The target was an N-acetyltransferase domain-containing protein from Bacillales: MIIEINNKNKSEAEQILEIQIPSYKVEAELIQFDRIPRLFDTIQDLQECDETFYGYYVEGNLAGFISYMSMDESINICRMVVHPDHFNKGIASALLNHVLTTQKHAKSFIVQTGTANQPAVNLYEKHGFIEHKQDEIAEGIFLTQLIKYSN

The starting design was a 90-residue minibinder with three helices: EEEEEEDEEFIRRKFRRILRQAKYYKRYYERIDEMGDDGTELLEEIIELIKEVKKIQKRFDNGEDRPEVFRELKKAYRELRDVMFKWMFN

Modelled complex:
């Protein structure tokens, strides 16, 4: 069940952080980069951010979430998080589809992920995202930006 | 009237949101103990873009040539978005 998270609420921000850290540790290992910004978030950072959060719940427990914000007619997907215990259950795809269908008025959807994070790249490409550019963020470590245009 | 320009308050909200986002990444950079040369360069770019956006916002607040200020605001907004996306992992 997909429900909006109130990240301003301390308890809900704590739930976000509880699954955010383990999820990004997996990505950090996949891309060999240990300084992913979301690994350093505080509860206050989550409470103060202007992103919109939707959570996927399994039997009342938060299993994953997606966040986004609207900028200049585009939707920027800011976070895609699934707890490692819930991998390979279609949760990321369901969360992505929720944003794509509820925000279909947007001209485009933009996301970035570590180039070496093939599962994430494959996920976005399956949903119609097309690789747009790559940026080196540290020696030998690359991010891939993917864009999906509406229509 | 709604010619081709966005509502003033709507634009002000967009600037506040992007500046808050940029400050998040600035704090992130200031938090980590060690940065490579690339990380230092990105932090400097964020700082300079925040300064640029604030200058344009001040000109907008002062009622300067509104169509020109809007074009500058949109350009600066996209530049700031591009710098921030180098660090937005998903």
């Amino acid at each position: 069940m997909i429900i909006e998270i109130n990240n301003k609420n301390k308890s809900e921000a704590e739930q976000i952080l509880e699954i955010q850290i383990p999820s990004y540790k997996v990505e950090a290992e996949l891309i060999q980069f240990d300084r992913i910004p979301r690994l350093f978030d505080t509860i206050q950072d989550l409470q103060e951010c202007d992103e919109t959060f939707y959570g996927y719940y399994v039997e009342g427990n938060l299993a994953g979430f997606i966040s986004y914000m609207s900028m200049d007619e585009s939707i920027n997907i800011c976070r895609m998080v699934v707890h490692p215990d819930h991998f390979n259950k279609g949760i990321a795809s369901a969360l992505l589809n929720h944003v794509l269908t509820t925000q279909k008025h947007a001209k485009s959807f933009i996301v970035q992920t570590g180039t070496a994070n093939q599962p994430a790249v494959n996920l976005y490409e399956k949903h119609g995202f097309i690789e747009h550019k790559q940026d080196e963020i540290a020696e030998g470590i690359f991010l891939t930006q993917l864009i999906k245009y509406s229509n | 009237e709604e010619e081709e320009e966005e509502d003033e308050e709507f634009i002000r909200r967009k600037f506040r949101r992007i500046l808050r986002q940029a400050k998040y990444y600035k704090r992130y950079y200031e938090r980590i103990d060690e940065m490579g040369d690339d990380g230092t360069e990105l932090l400097e770019e964020i700082i300079e873009l925040i300064k640029e956006v604030k200058k344009i916002q001040k000109r907008f607040d002062n009622g300067e040539d509104r169509p020109e200020v809007f074009r500058e605001l949109k350009k600066a907004y996209r530049e700031l978005r591009d710098v921030m996306f180098k660090w937005m992992f998903n």

The site on the target offered mixed chemistry. D41, D45, E48, D50 and E51 formed an acidic stretch, and D72 and E73 added negative charge in another loop. Strands contributed the nonpolar M69 and M71 and the amides N76 and Q112, while I31, F33, I36, P37, I137 and L143 supplied further hydrophobic surface. All structures and outcomes here were computed, and none was measured.

The starting design was the first baseline, the best design so far on which each mutant was built and against which it was judged. It could not be placed reliably on the target.

For the first mutant, Y24→H with R27→E in binder helix 1, computed binding was essentially unaltered. The pair made one ring smaller and reversed a charge, but the binder had no dependable pose before or after, so there were no contacts to compare. Neither replacement was kept.

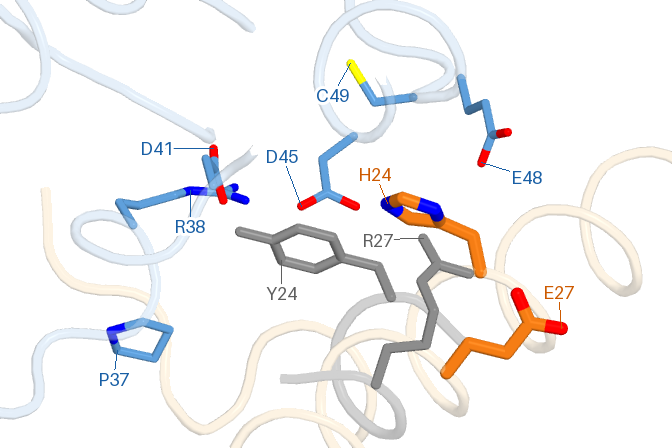
Binder Y24→H and R27→E, with old side chains in gray, new ones in orange, and target P37, R38, D41, D45, E48 and C49 in blue. Each close-up shows one of several predicted models, with close polar atoms joined by dashes; the text goes by what most predictions agree on, which may be fewer bonds.

Y25→D with F85→R seemed, in the prediction, to hurt binding. Aromatic residues in binder helices 1 and 3 both became charged. Losing nonpolar surface may have mattered, though the uncertain placement left that untested.

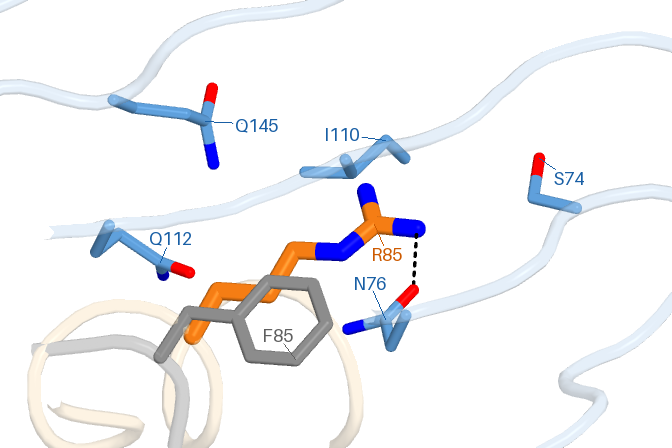
Binder F85→R with target S74, N76, I110, Q112 and Q145.

Predicted binding by the Y24→E, R31→Y mutant trailed that of the baseline. Helix 1 gained an acid and lost a base, which might have suited the target's acidic stretch poorly. However, the first mutant had also made this helix more negative without an evident cost, so charge alone was a weak explanation.

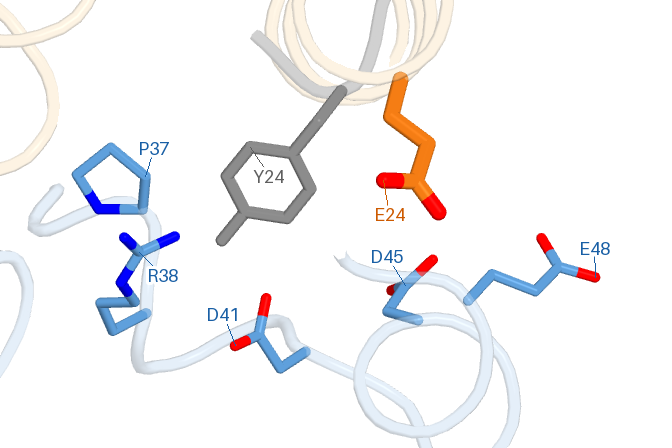
Binder Y24→E with target P37, R38, D41, D45 and E48.

With R20→K and F85→I, the binder's modelled hold on the target loosened. Lysine preserved the positive charge in helix 1, and isoleucine kept the helix 3 position nonpolar while trading a flat ring for a branched chain. The placement was still too doubtful to show why these fairly conservative replacements cost anything.

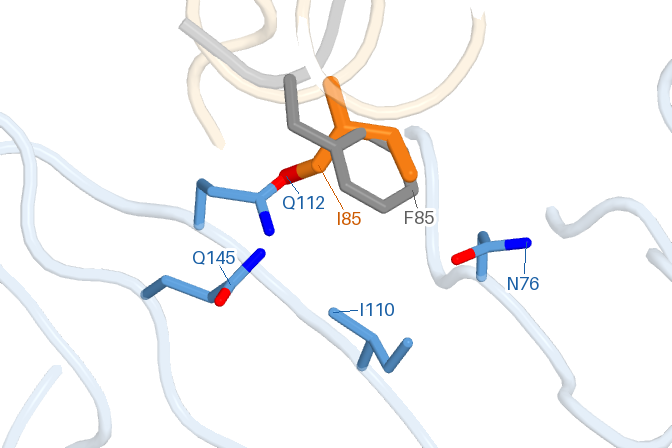
Binder F85→I with target N76, I110, Q112 and Q145.

For R31→Y with M84→L, the computed result was weaker binding. Tyrosine again displaced the helix 1 arginine, while a branched side chain replaced a flexible one in helix 3. R31→Y had now featured in two setbacks, but never alone, and no trustworthy contacts were available to implicate it.

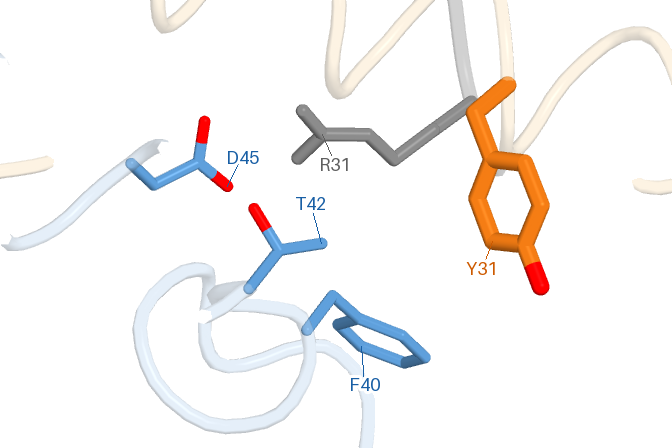
Binder R31→Y with target F40, T42 and D45.

Q21→K, R27→F and F89→L together appeared to harm predicted binding. Helix 1 gained a positive charge at one position and exchanged another for a ring, while the binder's C-terminal loop lost an aromatic side chain. Without a settled pose, the loss could not be assigned to either region.

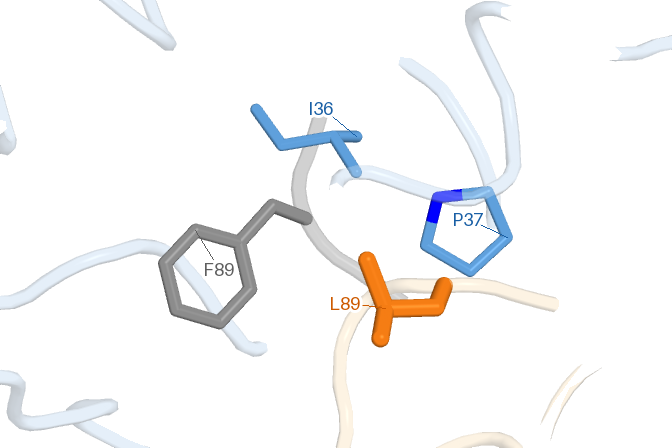
Binder F89→L with target I36 and P37, the old binder superposed on the new pose.

Modelled binding by the R27→M, Y77→V, F85→Y mutant fell short of the baseline's. A charge disappeared from helix 1, and in helix 3 one ring gave way to a small branched side chain while another acquired a hydroxyl. The binder's position remained unresolved, so the contacts offered no explanation.

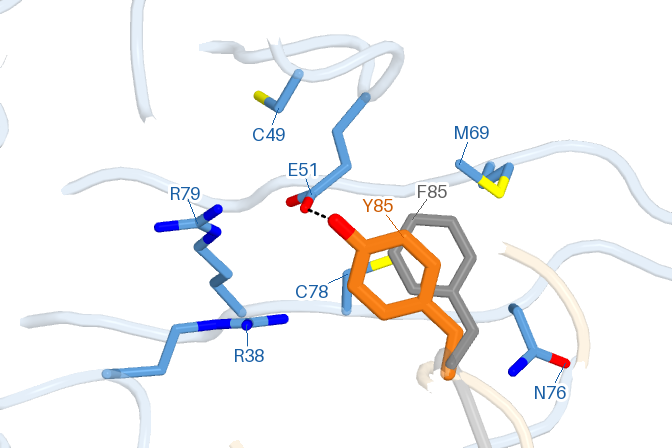
Binder F85→Y with target R38, C49, E51, M69, N76, C78 and R79, the old binder superposed on the new pose.

With Y25→F, R78→K and K86→A, the predicted grip on the target slackened. Each replacement removed some capacity for polar interactions: a hydroxyl in helix 1, and a guanidinium and an amine in helix 3. Any of these might have contributed, but the complex was too poorly defined to identify a lost partner.

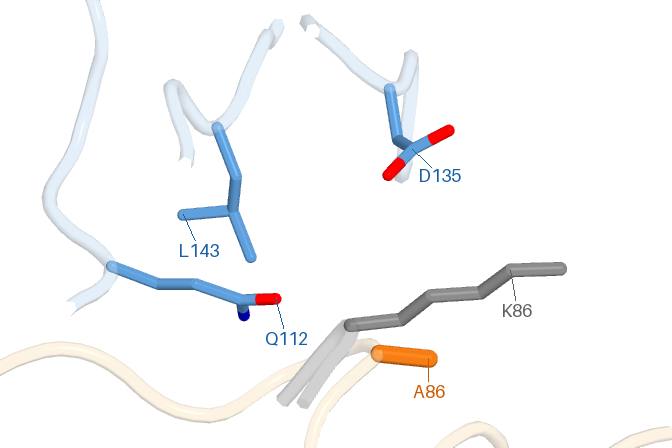
Binder K86→A with target Q112, D135 and L143.

For M88→R with F89→W, binding was computed to be about the same. The binder's C-terminal loop took a positive charge and a larger ring without apparent gain or penalty. That tolerance meant little in a binder that still had no definite seat, and the pair was not carried forward.

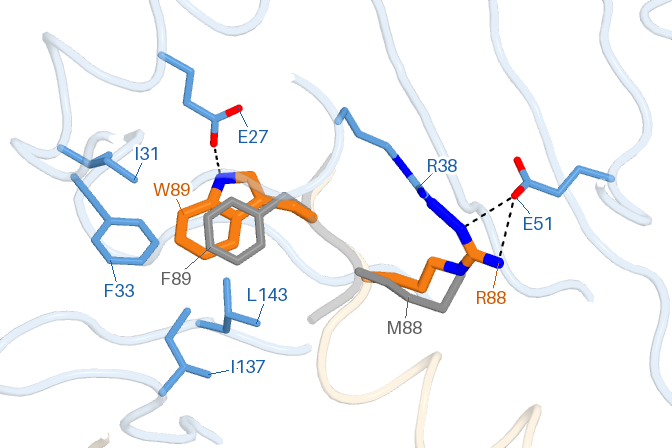
Binder F89→W and M88→R with target E27, I31, F33, R38, E51, I137 and L143.

R27→L with M84→F looked detrimental to binding in the model. Leucine made helix 1 more hydrophobic, and phenylalanine put a rigid, bulkier group on helix 3. Nonpolar surface generally pays only when it meets a complementary patch, and no reliable fit emerged here.

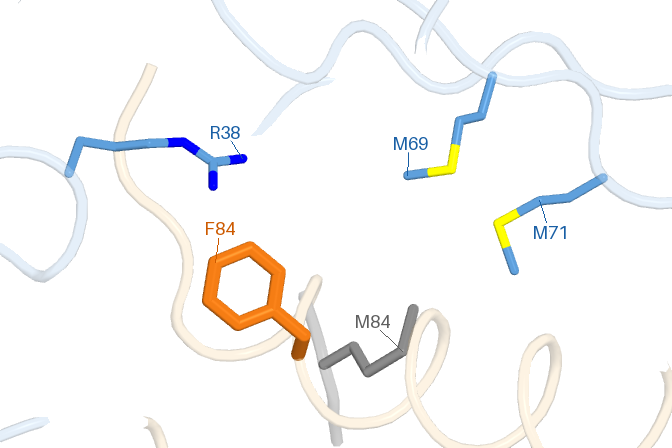
Binder M84→F with target R38, M69 and M71.

Binding by the R81→A, W87→L mutant was predicted to lag behind that of the baseline. Both replacements cut down large side chains on helix 3, removing a charge and an indole ring. Less surface to offer the target was a plausible cause, though there was no firm pose against which to check it.

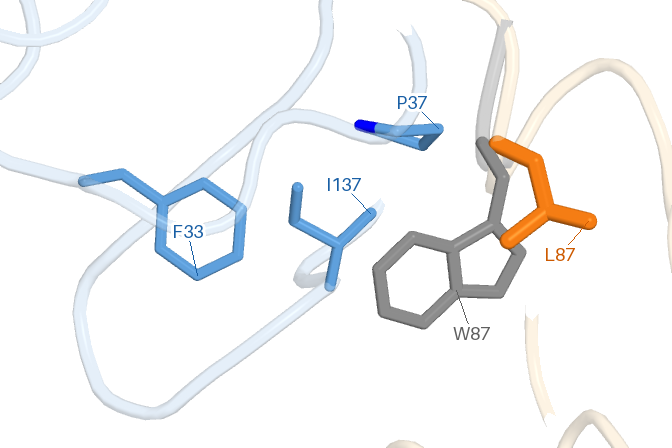
Binder W87→L with target F33, P37 and I137.

With Y28→F and R78→K, the computed hold on the target was roughly unchanged. Helix 1 lost a hydroxyl, helix 3 kept its charge on a different side chain, and the placement stayed uncertain. The starting design therefore remained the baseline, with none of the replacements so far retained.

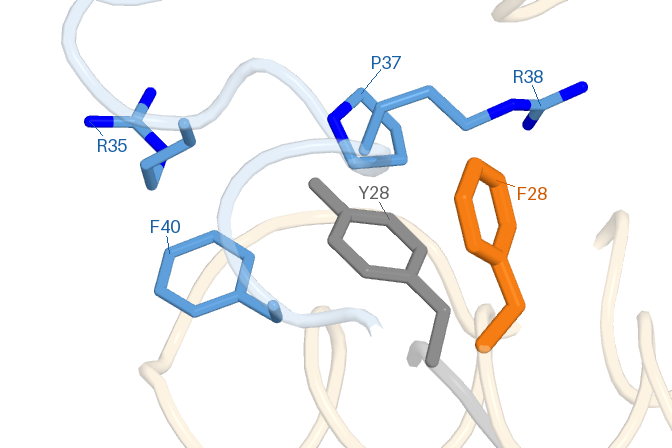
Binder Y28→F with target R35, P37, R38 and F40.

For F85→N with N90→A, the computation gave tighter binding, and the binder now settled into a credible pose. The old residues had no dependable contacts for comparison. Binder N85, near the end of helix 3, hydrogen-bonded to target N76 and Q112 and lay against the latter. An amide can both donate and accept hydrogen bonds, so this short side chain probably suited the two target amides in a way that phenylalanine, arginine, isoleucine and tyrosine had not.

At the C terminus, binder A90 nestled against target I77 and R79, and its backbone hydrogen-bonded to the backbone of target Q112 and to target Y124. A small side chain may have let the main chain approach that closely. Neither replacement was tested alone, and both went into the new baseline.

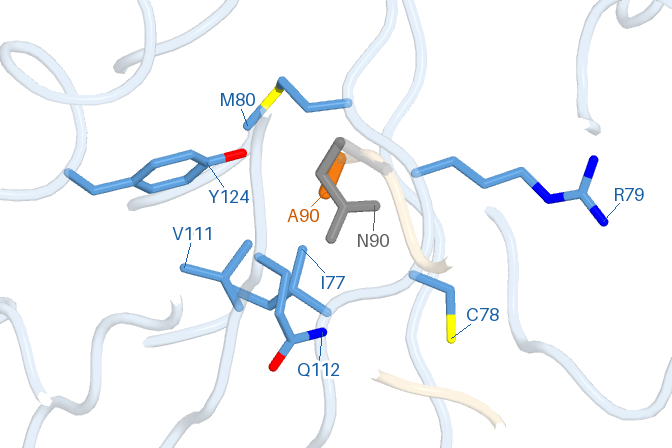
Binder N90→A with target I77, C78, R79, M80, V111, Q112 and Y124.

Y77→F, M84→I and M88→Q together seemed to help predicted binding greatly. In the binder's terminal loop, M88 had rested on target C78; Q88 kept that contact and added a hydrogen bond to target R38. Glutamine has about the reach of methionine but ends in a group that can accept a hydrogen bond from arginine, which made it an appealing explanation. In helix 3, binder M84 had lain against target M69 and M71, whereas I84 retained only M71. Binder Y77 had merely grazed target M71, and F77 made similarly light contact with M71 and D72.

Helix 1 adjusted too. Binder Y25 came against target M69, and binder Y28 met target D45 and hydrogen-bonded to the backbone of target P37, while binder R27 lost its salt bridge to D45. The large gain could not be credited to any single replacement, and all three were carried forward.

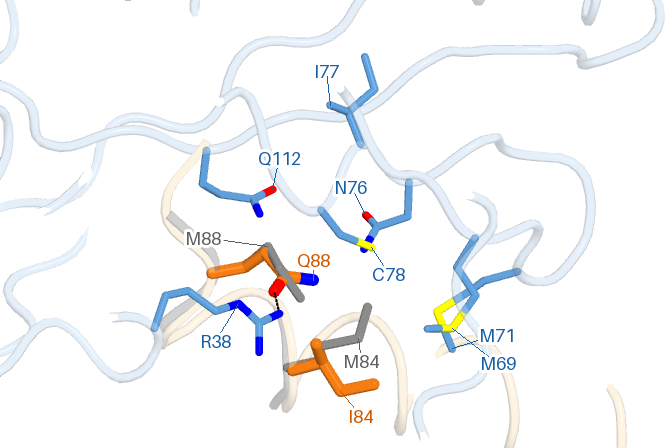
Binder M88→Q and M84→I with target R38, M69, M71, N76, I77, C78 and Q112.

Predicted binding by the D7→S, Q21→Y mutant surpassed that of the baseline. Binder Q21, in helix 1, had touched and hydrogen-bonded to target D50. Y21 gave up that bond but stayed against D50, extended onto target M69 and M71, and hydrogen-bonded to the backbone of target S70. Tyrosine seemed well matched to this spot, with a ring for the methionines and a hydroxyl for the main chain.

Elsewhere, binder R20, E34 and M35 gained contact with target D50, F40 and P37, respectively. Binder R17 lost its hydrogen bond to the target S70 backbone, binder I32 left target P37, and binder M35 left target F40. Position 7, in a binder loop, had no persistent contact as either aspartate or serine, so Y21 was the likelier contributor, although it was never isolated. Both replacements joined the baseline.

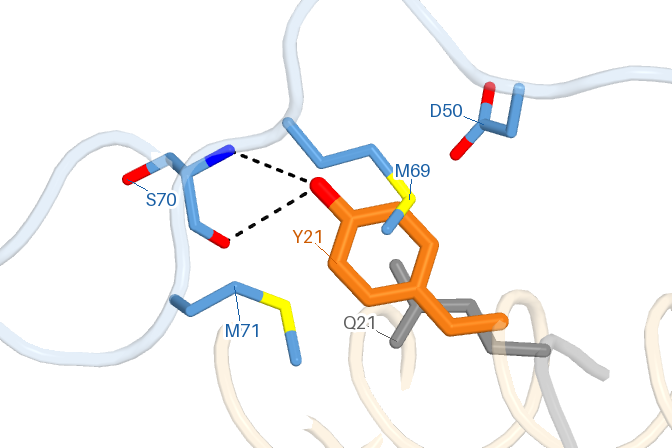
Binder Q21→Y with target D50, M69, S70 and M71.

With I84→V and W87→Y, the modelled hold on the target loosened sharply. In this baseline, binder I84 only brushed target M69, M71 and N76, and the shorter valine had no lasting contact at all. Binder W87 had lain against target F33 and I137. Y87 kept both, reached target P37 and hydrogen-bonded to the I137 backbone, so its contacts alone did not explain the drop.

Farther away, binder Y21 and Y24 lost their hydrogen bonds to the backbones of target S70 and D45, and binder K74 no longer lay against target D72, although binder A90 regained target I77. Shrinking two helix 3 side chains may have disturbed the seating of the whole binder. Both replacements were discarded.

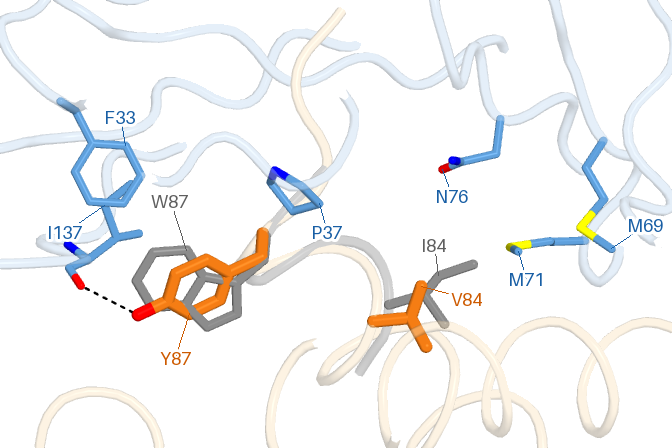
Binder W87→Y and I84→V with target F33, P37, M69, M71, N76 and I137.

For M35→E, D37→F and K74→R, computed binding was much the same as before. Binder M35, in the loop after helix 1, had rested on target P37; E35 instead met target F40 and made a backbone hydrogen bond to target R35. In helix 2, binder F37 reached target P37, where the aspartate had had no regular partner. In helix 3, binder R74 preserved the lysine's contact with target D72 and salt bridge to E73, and added a salt bridge to D72.

Binder Y29 and I32 also came against target P37, and I32 against F40, but binder E34 left target F40 and binder D38 lost its salt bridge to target R35. Gains and losses may have cancelled, or these contacts may have counted for little. The baseline stayed as it was.

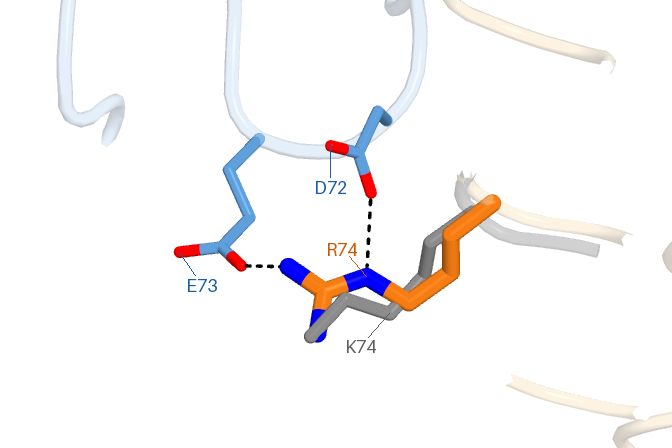
Binder K74→R with target D72 and E73.

The best design overall carried D7→S, Q21→Y, Y77→F, M84→I, F85→N, M88→Q and N90→A. It was predicted to bind far better than the start, through a confidently modelled interface. Its sequence was: EEEEEESEEFIRRKFRRILRYAKYYKRYYERIDEMGDDGTELLEEIIELIKEVKKIQKRFDNGEDRPEVFRELKKAFRELRDVINKWQFA

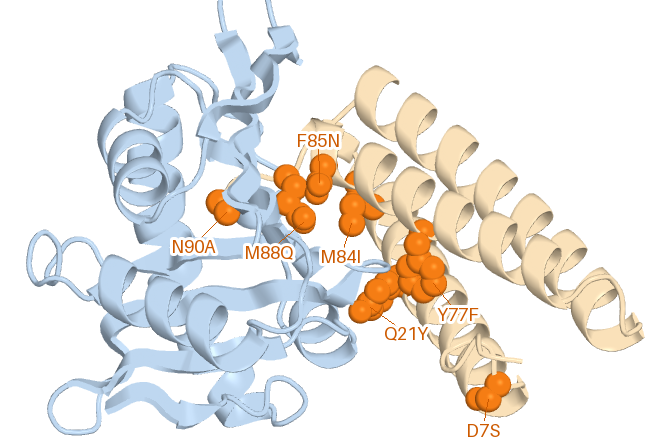
The final complex, with the target in pale blue, the binder in pale orange, and side chains that differ from the start as orange spheres.

The predictions favored a binder anchored through the end of helix 3 and its tail. That meant a short amide at binder position 85 for target N76 and Q112, a longer one at 88 for target R38 and C78, and a small residue at 90 whose backbone could reach target Q112 and Y124. Large aromatics went with them: binder W87 covered target F33 and I137, and binder F89 sat among target I31, F33, I36, P37, I137 and L143.

On helix 1, the favored design used tyrosines to combine packing with hydrogen bonds, Y21 at the target's M69 to M71 segment and Y24, Y25 and Y28 along its acidic stretch. Binder F77, L80 and R81 also gathered around target M71. Basic side chains answered the acids, with binder R20, R27 and R31 pairing with target D50, E48 and D45, and binder K74 and R78 with target E73 and D72.

The clearest thing to avoid was shrinking binder positions 84 and 87 together. Mutants with arginine, isoleucine or tyrosine at 85, an acid at 24 or 25, or tyrosine at 31 were also predicted to bind more weakly, although each carried other replacements and lacked a reliable pose. Extra contacts around binder positions 35, 37 and 74 brought no predicted benefit.